Engineer: What is the target?

Analyst: It is the alkylhydroperoxidase AhpD from Vitreoscilla, or possibly one domain of it. The site spans several helices and loops near both ends of the chain.

Engineer: The target sequence is: MKRISLSNLKSEPYQHMIQLDAQVNQMVQDAGIDEGFHHLLRLHGSRLNGCAFCVKLHLADALKHGENTERITLSAVWRESQYFSPAEKAALALIEALTHIDQAPLLENSYAQAQALWSEEALIALEWIGIVINAWNRIGIAGQLQAKP

The starting minibinder, 90 residues long, is: MSREERQRRELVRDLEALRVRLKELIERIESGEVEASPEDEEAAKELYRDLERKLEALKAGKLPNVEAMAMKLHVRIMVIHYLGSDEPPQ

The predicted pose of the binder on its target:
Amino acid sequence: MKRISLSNLKSEPYQHMIQLDAQVNQMVQDAGIDEGFHHLLRLHGSRLNGCAFCVKLHLADALKHGENTERITLSAVWRESQYFSPAEKAALALIEALTHIDQAPLLENSYAQAQALWSEEALIALEWIGIVINAWNRIGIAGQLQAKP
Amino acid sequence: MSREERQRRELVRDLEALRVRLKELIERIESGEVEASPEDEEAAKELYRDLERKLEALKAGKLPNVEAMAMKLHVRIMVIHYLGSDEPPQ
């Protein structure tokens, strides 16, 4: 049986997901979060979930907006890297905690760190990044979207 | 120039490039080079028509930037799915 894609143009939930994502992108820009770093955060969540399609998409966007291969590569091991500021590490931790949502102490710790280092507006935007990328990862994985060369 | 106007101009450029890429996808589906169901072929054509309308509105200053961002993502996902990249080969 062929896997049914959730990326259907006639699907109202998919259309609303697209619109939600656009609103989150605007919120992130309004909060002053660097666009390259935004895509690095989405790549990070996508890698944790194993969504290759989303990793490829956000890799391209991160590079387009000023990120580099060292930071992108080292984000997989961000705890052991001096390539990220304390604020950036807090954001990476928050995305990770929102992805492993069933591990409540992760979220409590990462939220506290992010709250101390980011404005309220930026913190809200960071949480929405985590929410929407996890939803996209589920759409892509459930529909068996593949990263193609 | 304002941040919003810079963003709008970038979106126009991005949607223009995506229009070309989506037309290429449709042509490849019609020729048989890219396999797609009749339903997916019609969906791609509907998306192309919607993209043209929204691009015209965006150029005229009649489309909010967030709507252009949504269109951009929509087209990118379809093009990347079928062609592997939203940019032409080098």

How do they meet?

Analyst: Mainly through the binder's third helix, which lies against the target's Ile18, Phe53, Leu57 and Trp136. Its first helix makes polar contacts, and its second touches target Leu9. Every structure and binding outcome here is predicted, not measured. Each trial mutates the binder and is compared with the reference, the best design so far.

Engineer: Would leucine in place of Ala43 hurt binding?

Analyst: No, it is predicted to help. Alanine, on the second helix, touches only target Leu9, while leucine also reaches Lys10. The larger nonpolar side chain probably fills the space beside this loop better. Other binder residues gain contact with target Leu6, though some lose Leu9. This becomes the reference.

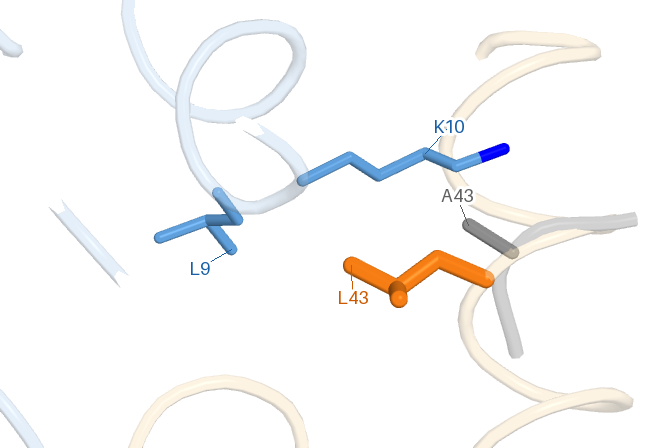
Leucine in place of binder Ala43 near target Leu9 and Lys10, with the old side chain gray, the new one orange and target residues blue. In every panel, a dashed line is a polar contact in that particular model; the description keeps to bonds found in a majority of the models.

Engineer: Do glutamine in place of Glu42 and aspartate in place of Gly84 favour binding or disfavour it?

Analyst: They strongly disfavour it in the prediction. Position 42 loses a faint contact with target Lys10. In the loop after the third helix, Asp84 gains a salt bridge to target Lys148 but gives up glycine's backbone hydrogen bond to Lys56. The loop may need glycine's flexibility, though neither mutation is tested alone.

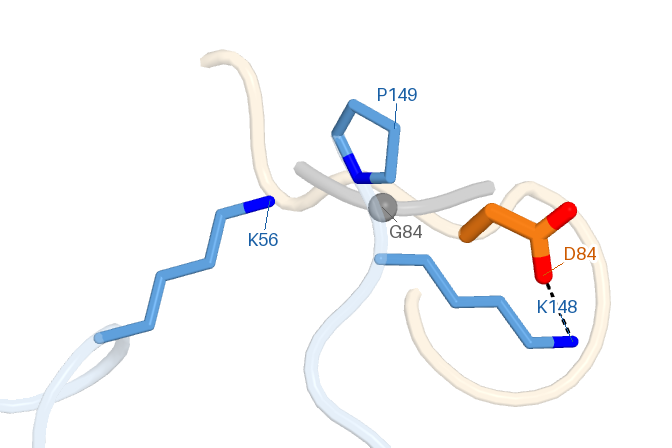
Aspartate in place of binder Gly84, with target Lys56, Lys148 and Pro149.

Engineer: Do methionine in place of Glu46, glutamine in place of Arg76 and valine in place of Ile77 make the binder stickier?

Analyst: No, it is predicted to be less sticky. Position 46 loses its salt bridge to target Lys10, and the bridge from 76 to target Asp61 becomes a hydrogen bond. The shorter valine keeps target Phe53 but no longer reaches Trp136 or Leu145. Any of these losses could contribute.

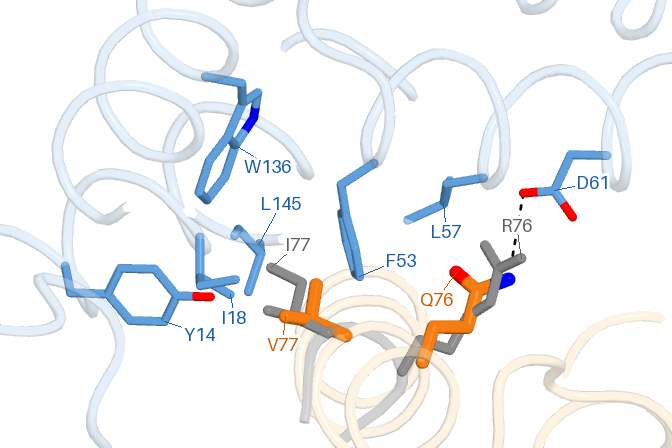
Valine in place of binder Ile77 and glutamine in place of Arg76, near target Phe53, Asp61 and Trp136.

Engineer: Could valine in place of Glu67 give a tighter hold?

Analyst: No, the modelled hold is looser. Early in the third helix, glutamate hydrogen-bonds to target Gln19. Valine's side chain cannot do that and finds no lasting partner, which suggests this spot suits a longer, polar residue.

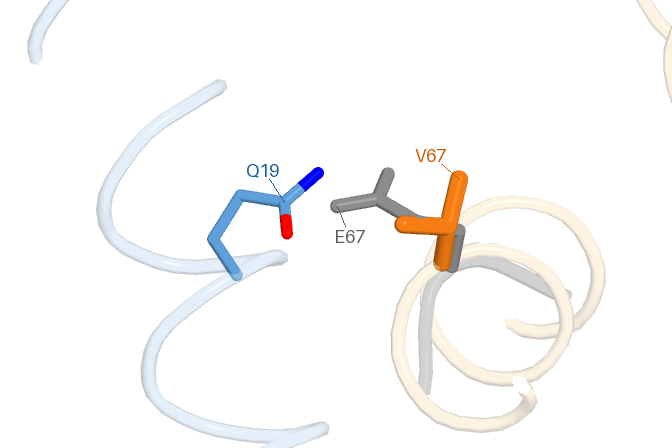
Valine in place of binder Glu67, with target Gln19.

Engineer: Does tyrosine in place of Leu83 make the binder stick better?

Analyst: No, predicted binding gets worse. Leucine, ending the third helix, only grazes target Pro149, and tyrosine makes no stable contact, so this position explains little. The cost may be indirect: binder Ile77 loses target Phe53, and binder His81 loses Leu145 and a hydrogen bond to the Gln146 backbone.

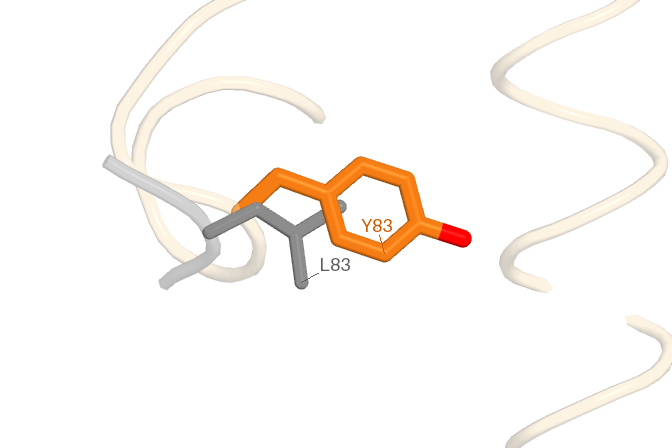
Tyrosine in place of binder Leu83, with no target residue close enough to draw.

Engineer: Would phenylalanine in place of Leu73 hurt?

Analyst: Yes, it is predicted to hurt. Leucine sits mid-helix against target Ile18, Asp21 and Trp136. Phenylalanine keeps the nonpolar partners but loses Asp21, and binder Glu67 loses its bond to target Gln19. The rigid ring may fit poorly enough to nudge the helix.

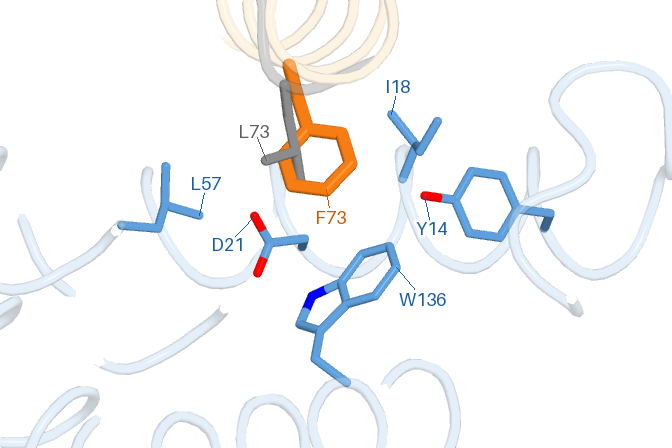
Phenylalanine in place of binder Leu73, near target Ile18, Asp21 and Trp136.

Engineer: Do glutamate in place of Pro38, arginine in place of Met69 and methionine in place of Ile80 favour binding or disfavour it?

Analyst: Neither, the prediction suggests. Position 38 stays off the target. Where Met69 only brushes the surface, arginine lies against target Ala22 and hydrogen-bonds to Asn25 and Gln26. Met80 keeps target Phe53 and Leu57 and adds Lys56. The extra contacts bring no net gain, so the reference stands.

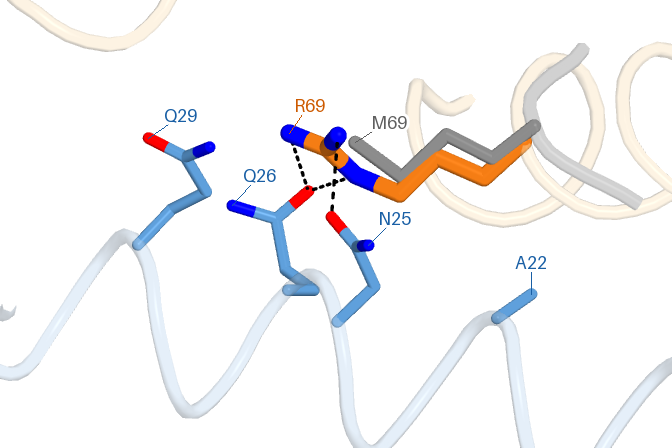
Arginine in place of binder Met69, with target Ala22, Asn25, Gln26 and Gln29.

Engineer: Do glutamate in place of Asp40 and glutamine in place of His81 make it stickier?

Analyst: Yes, stickier in the prediction. Both original residues touch target Leu6. The longer Glu40 instead hydrogen-bonds to target Asn8. Gln81 trades histidine's bond to the Gln146 backbone for bonds to Ser7 and Asn8, keeping Leu145 and the backbone link to Lys148. Flexible polar side chains seem to suit this loop, though the credit cannot be divided. Both join Leu43 in the reference.

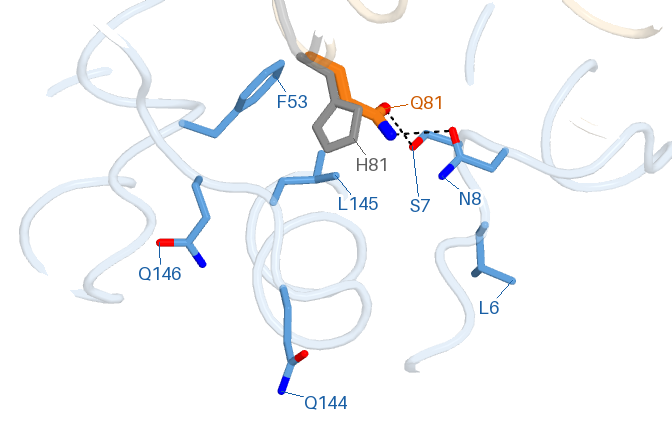
Glutamine in place of binder His81, near target Ser7, Asn8, Leu145 and Gln146.

Engineer: Could arginine in place of Met69, on its own, tighten the hold?

Analyst: No, a looser hold is predicted. Arginine again settles against target Ala22 and Asn25 and bonds to Gln26. But binder Gln7 switches from target Gln29 to Gln26, and binder Glu40 loses Asn8. Changes elsewhere may outweigh the local gain.

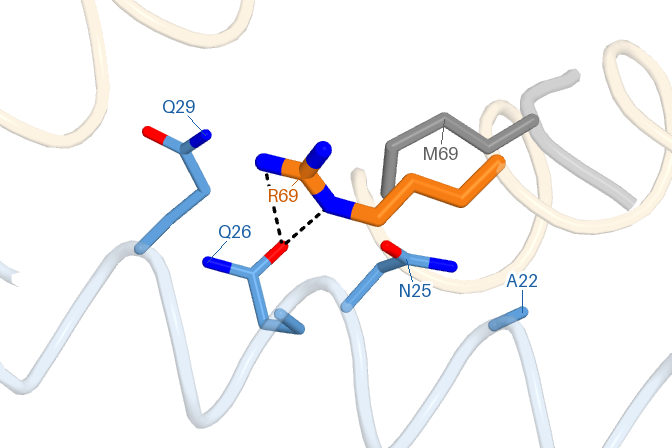
Arginine in place of binder Met69, beside target Ala22, Asn25, Gln26 and Gln29.

Engineer: Do serine in place of Glu40, glutamine in place of Lys72 and valine in place of His74 improve binding?

Analyst: No, they are predicted to worsen it. Gln72 removes a positive charge near target Lys64, and Val74 adds target Leu9 to histidine's contact with Ile18. However, serine seems too short to reach target Asn8, and binder Ile77 loses Trp136. Those losses may dominate.

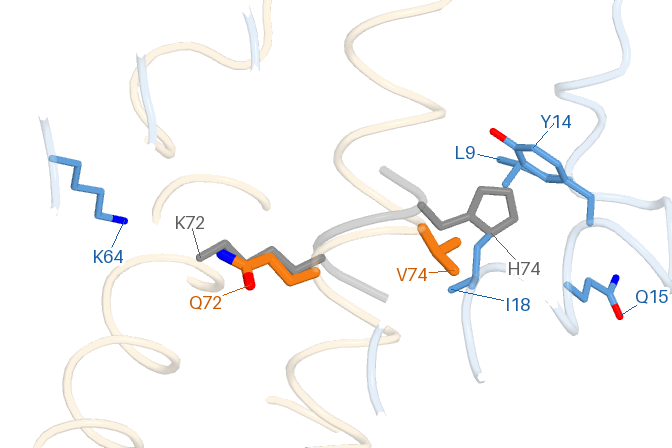
Valine in place of binder His74 and glutamine in place of Lys72, near target Leu9, Ile18 and Lys64.

Engineer: Would serine in place of Arg3, leucine in place of Ile77 and tyrosine in place of Gln81 hurt?

Analyst: No, the prediction shows no real effect. Position 3 loses only a glancing contact with target Gln29. Leu77 keeps target Trp136 but not Phe53. Tyr81 loses the bond to target Ser7 while retaining Asn8, Leu145 and Lys148, perhaps enough to preserve the fit. The reference is unchanged.

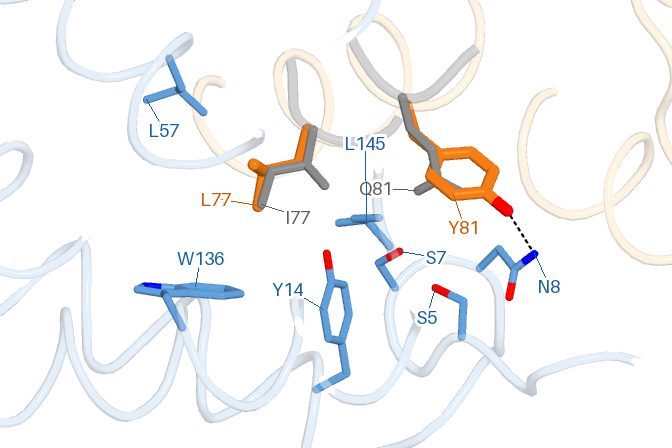
Tyrosine in place of binder Gln81 and leucine in place of Ile77, near target Ser7, Asn8, Trp136 and Leu145.

Engineer: Do phenylalanine in place of Glu46, glutamate in place of Arg76 and leucine in place of Ile77 favour binding or disfavour it?

Analyst: They heavily disfavour predicted binding. The salt bridges to target Lys10 and Asp61 vanish, and Glu76 could repel Asp61. The binder shifts, with Leu77 meeting target Tyr14 and Ile18 instead of Phe53 and Trp136. Since the previous trial tolerates that leucine, the charge changes are likelier causes.

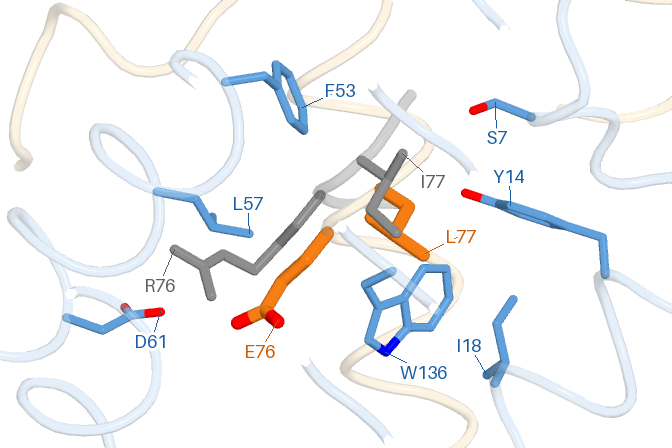
Leucine in place of binder Ile77 and glutamate in place of Arg76, near target Tyr14, Ile18 and Asp61.

Engineer: Do methionine in place of Leu43, leucine in place of Ile77 and arginine in place of Tyr82 make it stickier?

Analyst: No, it is expected to be about equally sticky. Met43 keeps target Asn8 and Leu9, though not Lys10, and Leu77 keeps Phe53 and Trp136. Position 82 only skims target Lys148 with either side chain. Similar nonpolar residues appear to stand in adequately, but none is carried forward.

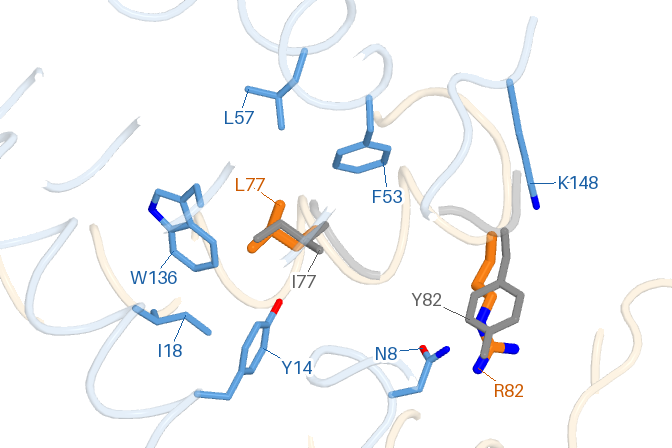
Leucine in place of binder Ile77 and arginine in place of Tyr82, near target Phe53, Trp136 and Lys148.

Engineer: Could lysine in place of Leu43 give a tighter hold?

Analyst: No, the computed hold loosens. Lysine bonds to the target's Asn8 backbone but gives up Leu9 and Lys10, while binder Glu40 loses Asn8. Alongside the alanine and methionine results, this suggests the position prefers nonpolar bulk.

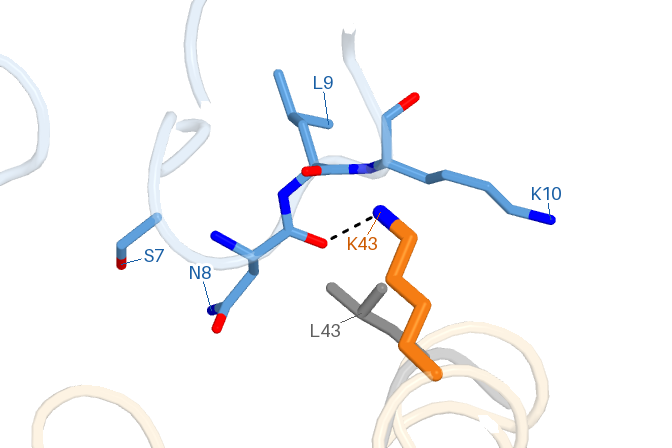
Lysine in place of binder Leu43, with target Ser7, Asn8, Leu9 and Lys10.

Engineer: Do aspartate in place of Glu46, tyrosine in place of Arg76 and tyrosine in place of Ile80 make it stick better?

Analyst: No, predicted binding is much worse. Aspartate keeps the charge but apparently cannot reach target Lys10. Tyr76 touches target Leu57 but cannot form the salt bridge to Asp61. Tyr80 keeps target Phe53 and trades Leu57 for a bond to the Lys148 backbone. Losing both bridges again plausibly matters, though the bulky rings may contribute.

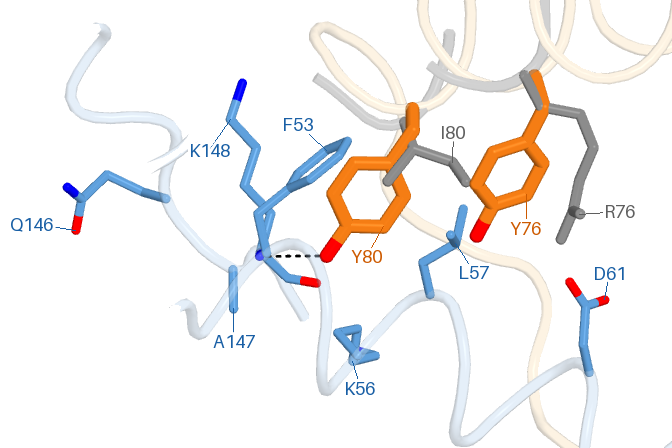
Tyrosines in place of binder Ile80 and Arg76, near target Phe53, Leu57, Asp61 and Lys148.

Engineer: Would lysine in place of Gln7, arginine in place of Met69 and methionine in place of Ile80 hurt?

Analyst: No, they are predicted to help. On the first helix, Lys7 exchanges a hydrogen bond to target Gln29 for a salt bridge to Glu35. Arg69 bonds to target Gln26 and Gln29, and Met80 adds Lys56 to its contacts with Phe53 and Leu57. Lysine may free Gln29 for the arginine, which is unhelpful alone, but that is an inference. All three are kept.

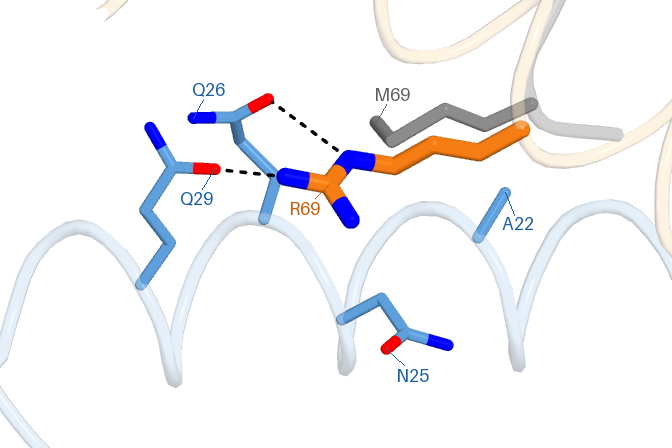
Arginine in place of binder Met69, near target Ala22, Asn25, Gln26 and Gln29.

Engineer: Which design is best overall?

Analyst: This one, carrying Lys7, Glu40, Leu43, Arg69, Met80 and Gln81. It has a confidently modelled interface and is predicted to bind far better than the start. Its sequence is: MSREERKRRELVRDLEALRVRLKELIERIESGEVEASPEEEELAKELYRDLERKLEALKAGKLPNVEARAMKLHVRIMVMQYLGSDEPPQ

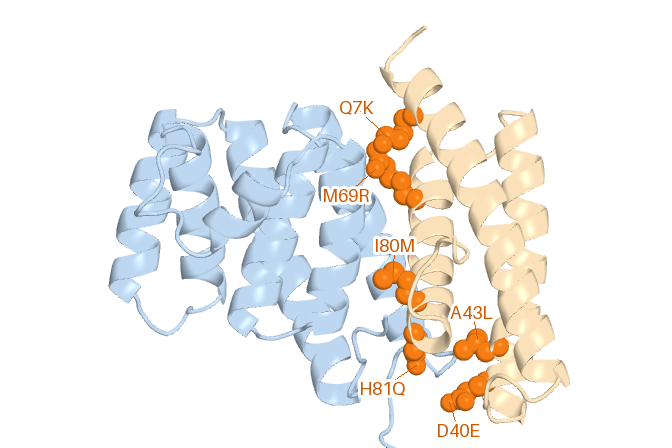
The final complex, with the target pale blue, the binder pale orange and side chains that differ from the start as orange spheres.

Engineer: What does this target want from a binder?

Analyst: The predictions favour a nonpolar core on the binder's third helix: leucine at 73, isoleucine or leucine at 77, and methionine or isoleucine at 80, covering target Ile18, Trp136, Phe53 and Leu57. Target Leu9 suits leucine, or perhaps methionine, at binder position 43.

Around that core, they favour polar side chains with reach: binder Glu40 and Gln81 at target Asn8, Glu67 at Gln19, Glu46 at Lys10 and Arg76 at Asp61. Binder Lys7, Arg69 and Met80 are favoured as a set.

They argue against phenylalanine at 73, tyrosine at 83, lysine at 43 and valine at 67. Replacing Gly84, or Glu46 and Arg76 together, also looks costly, although that evidence comes only from combined mutations.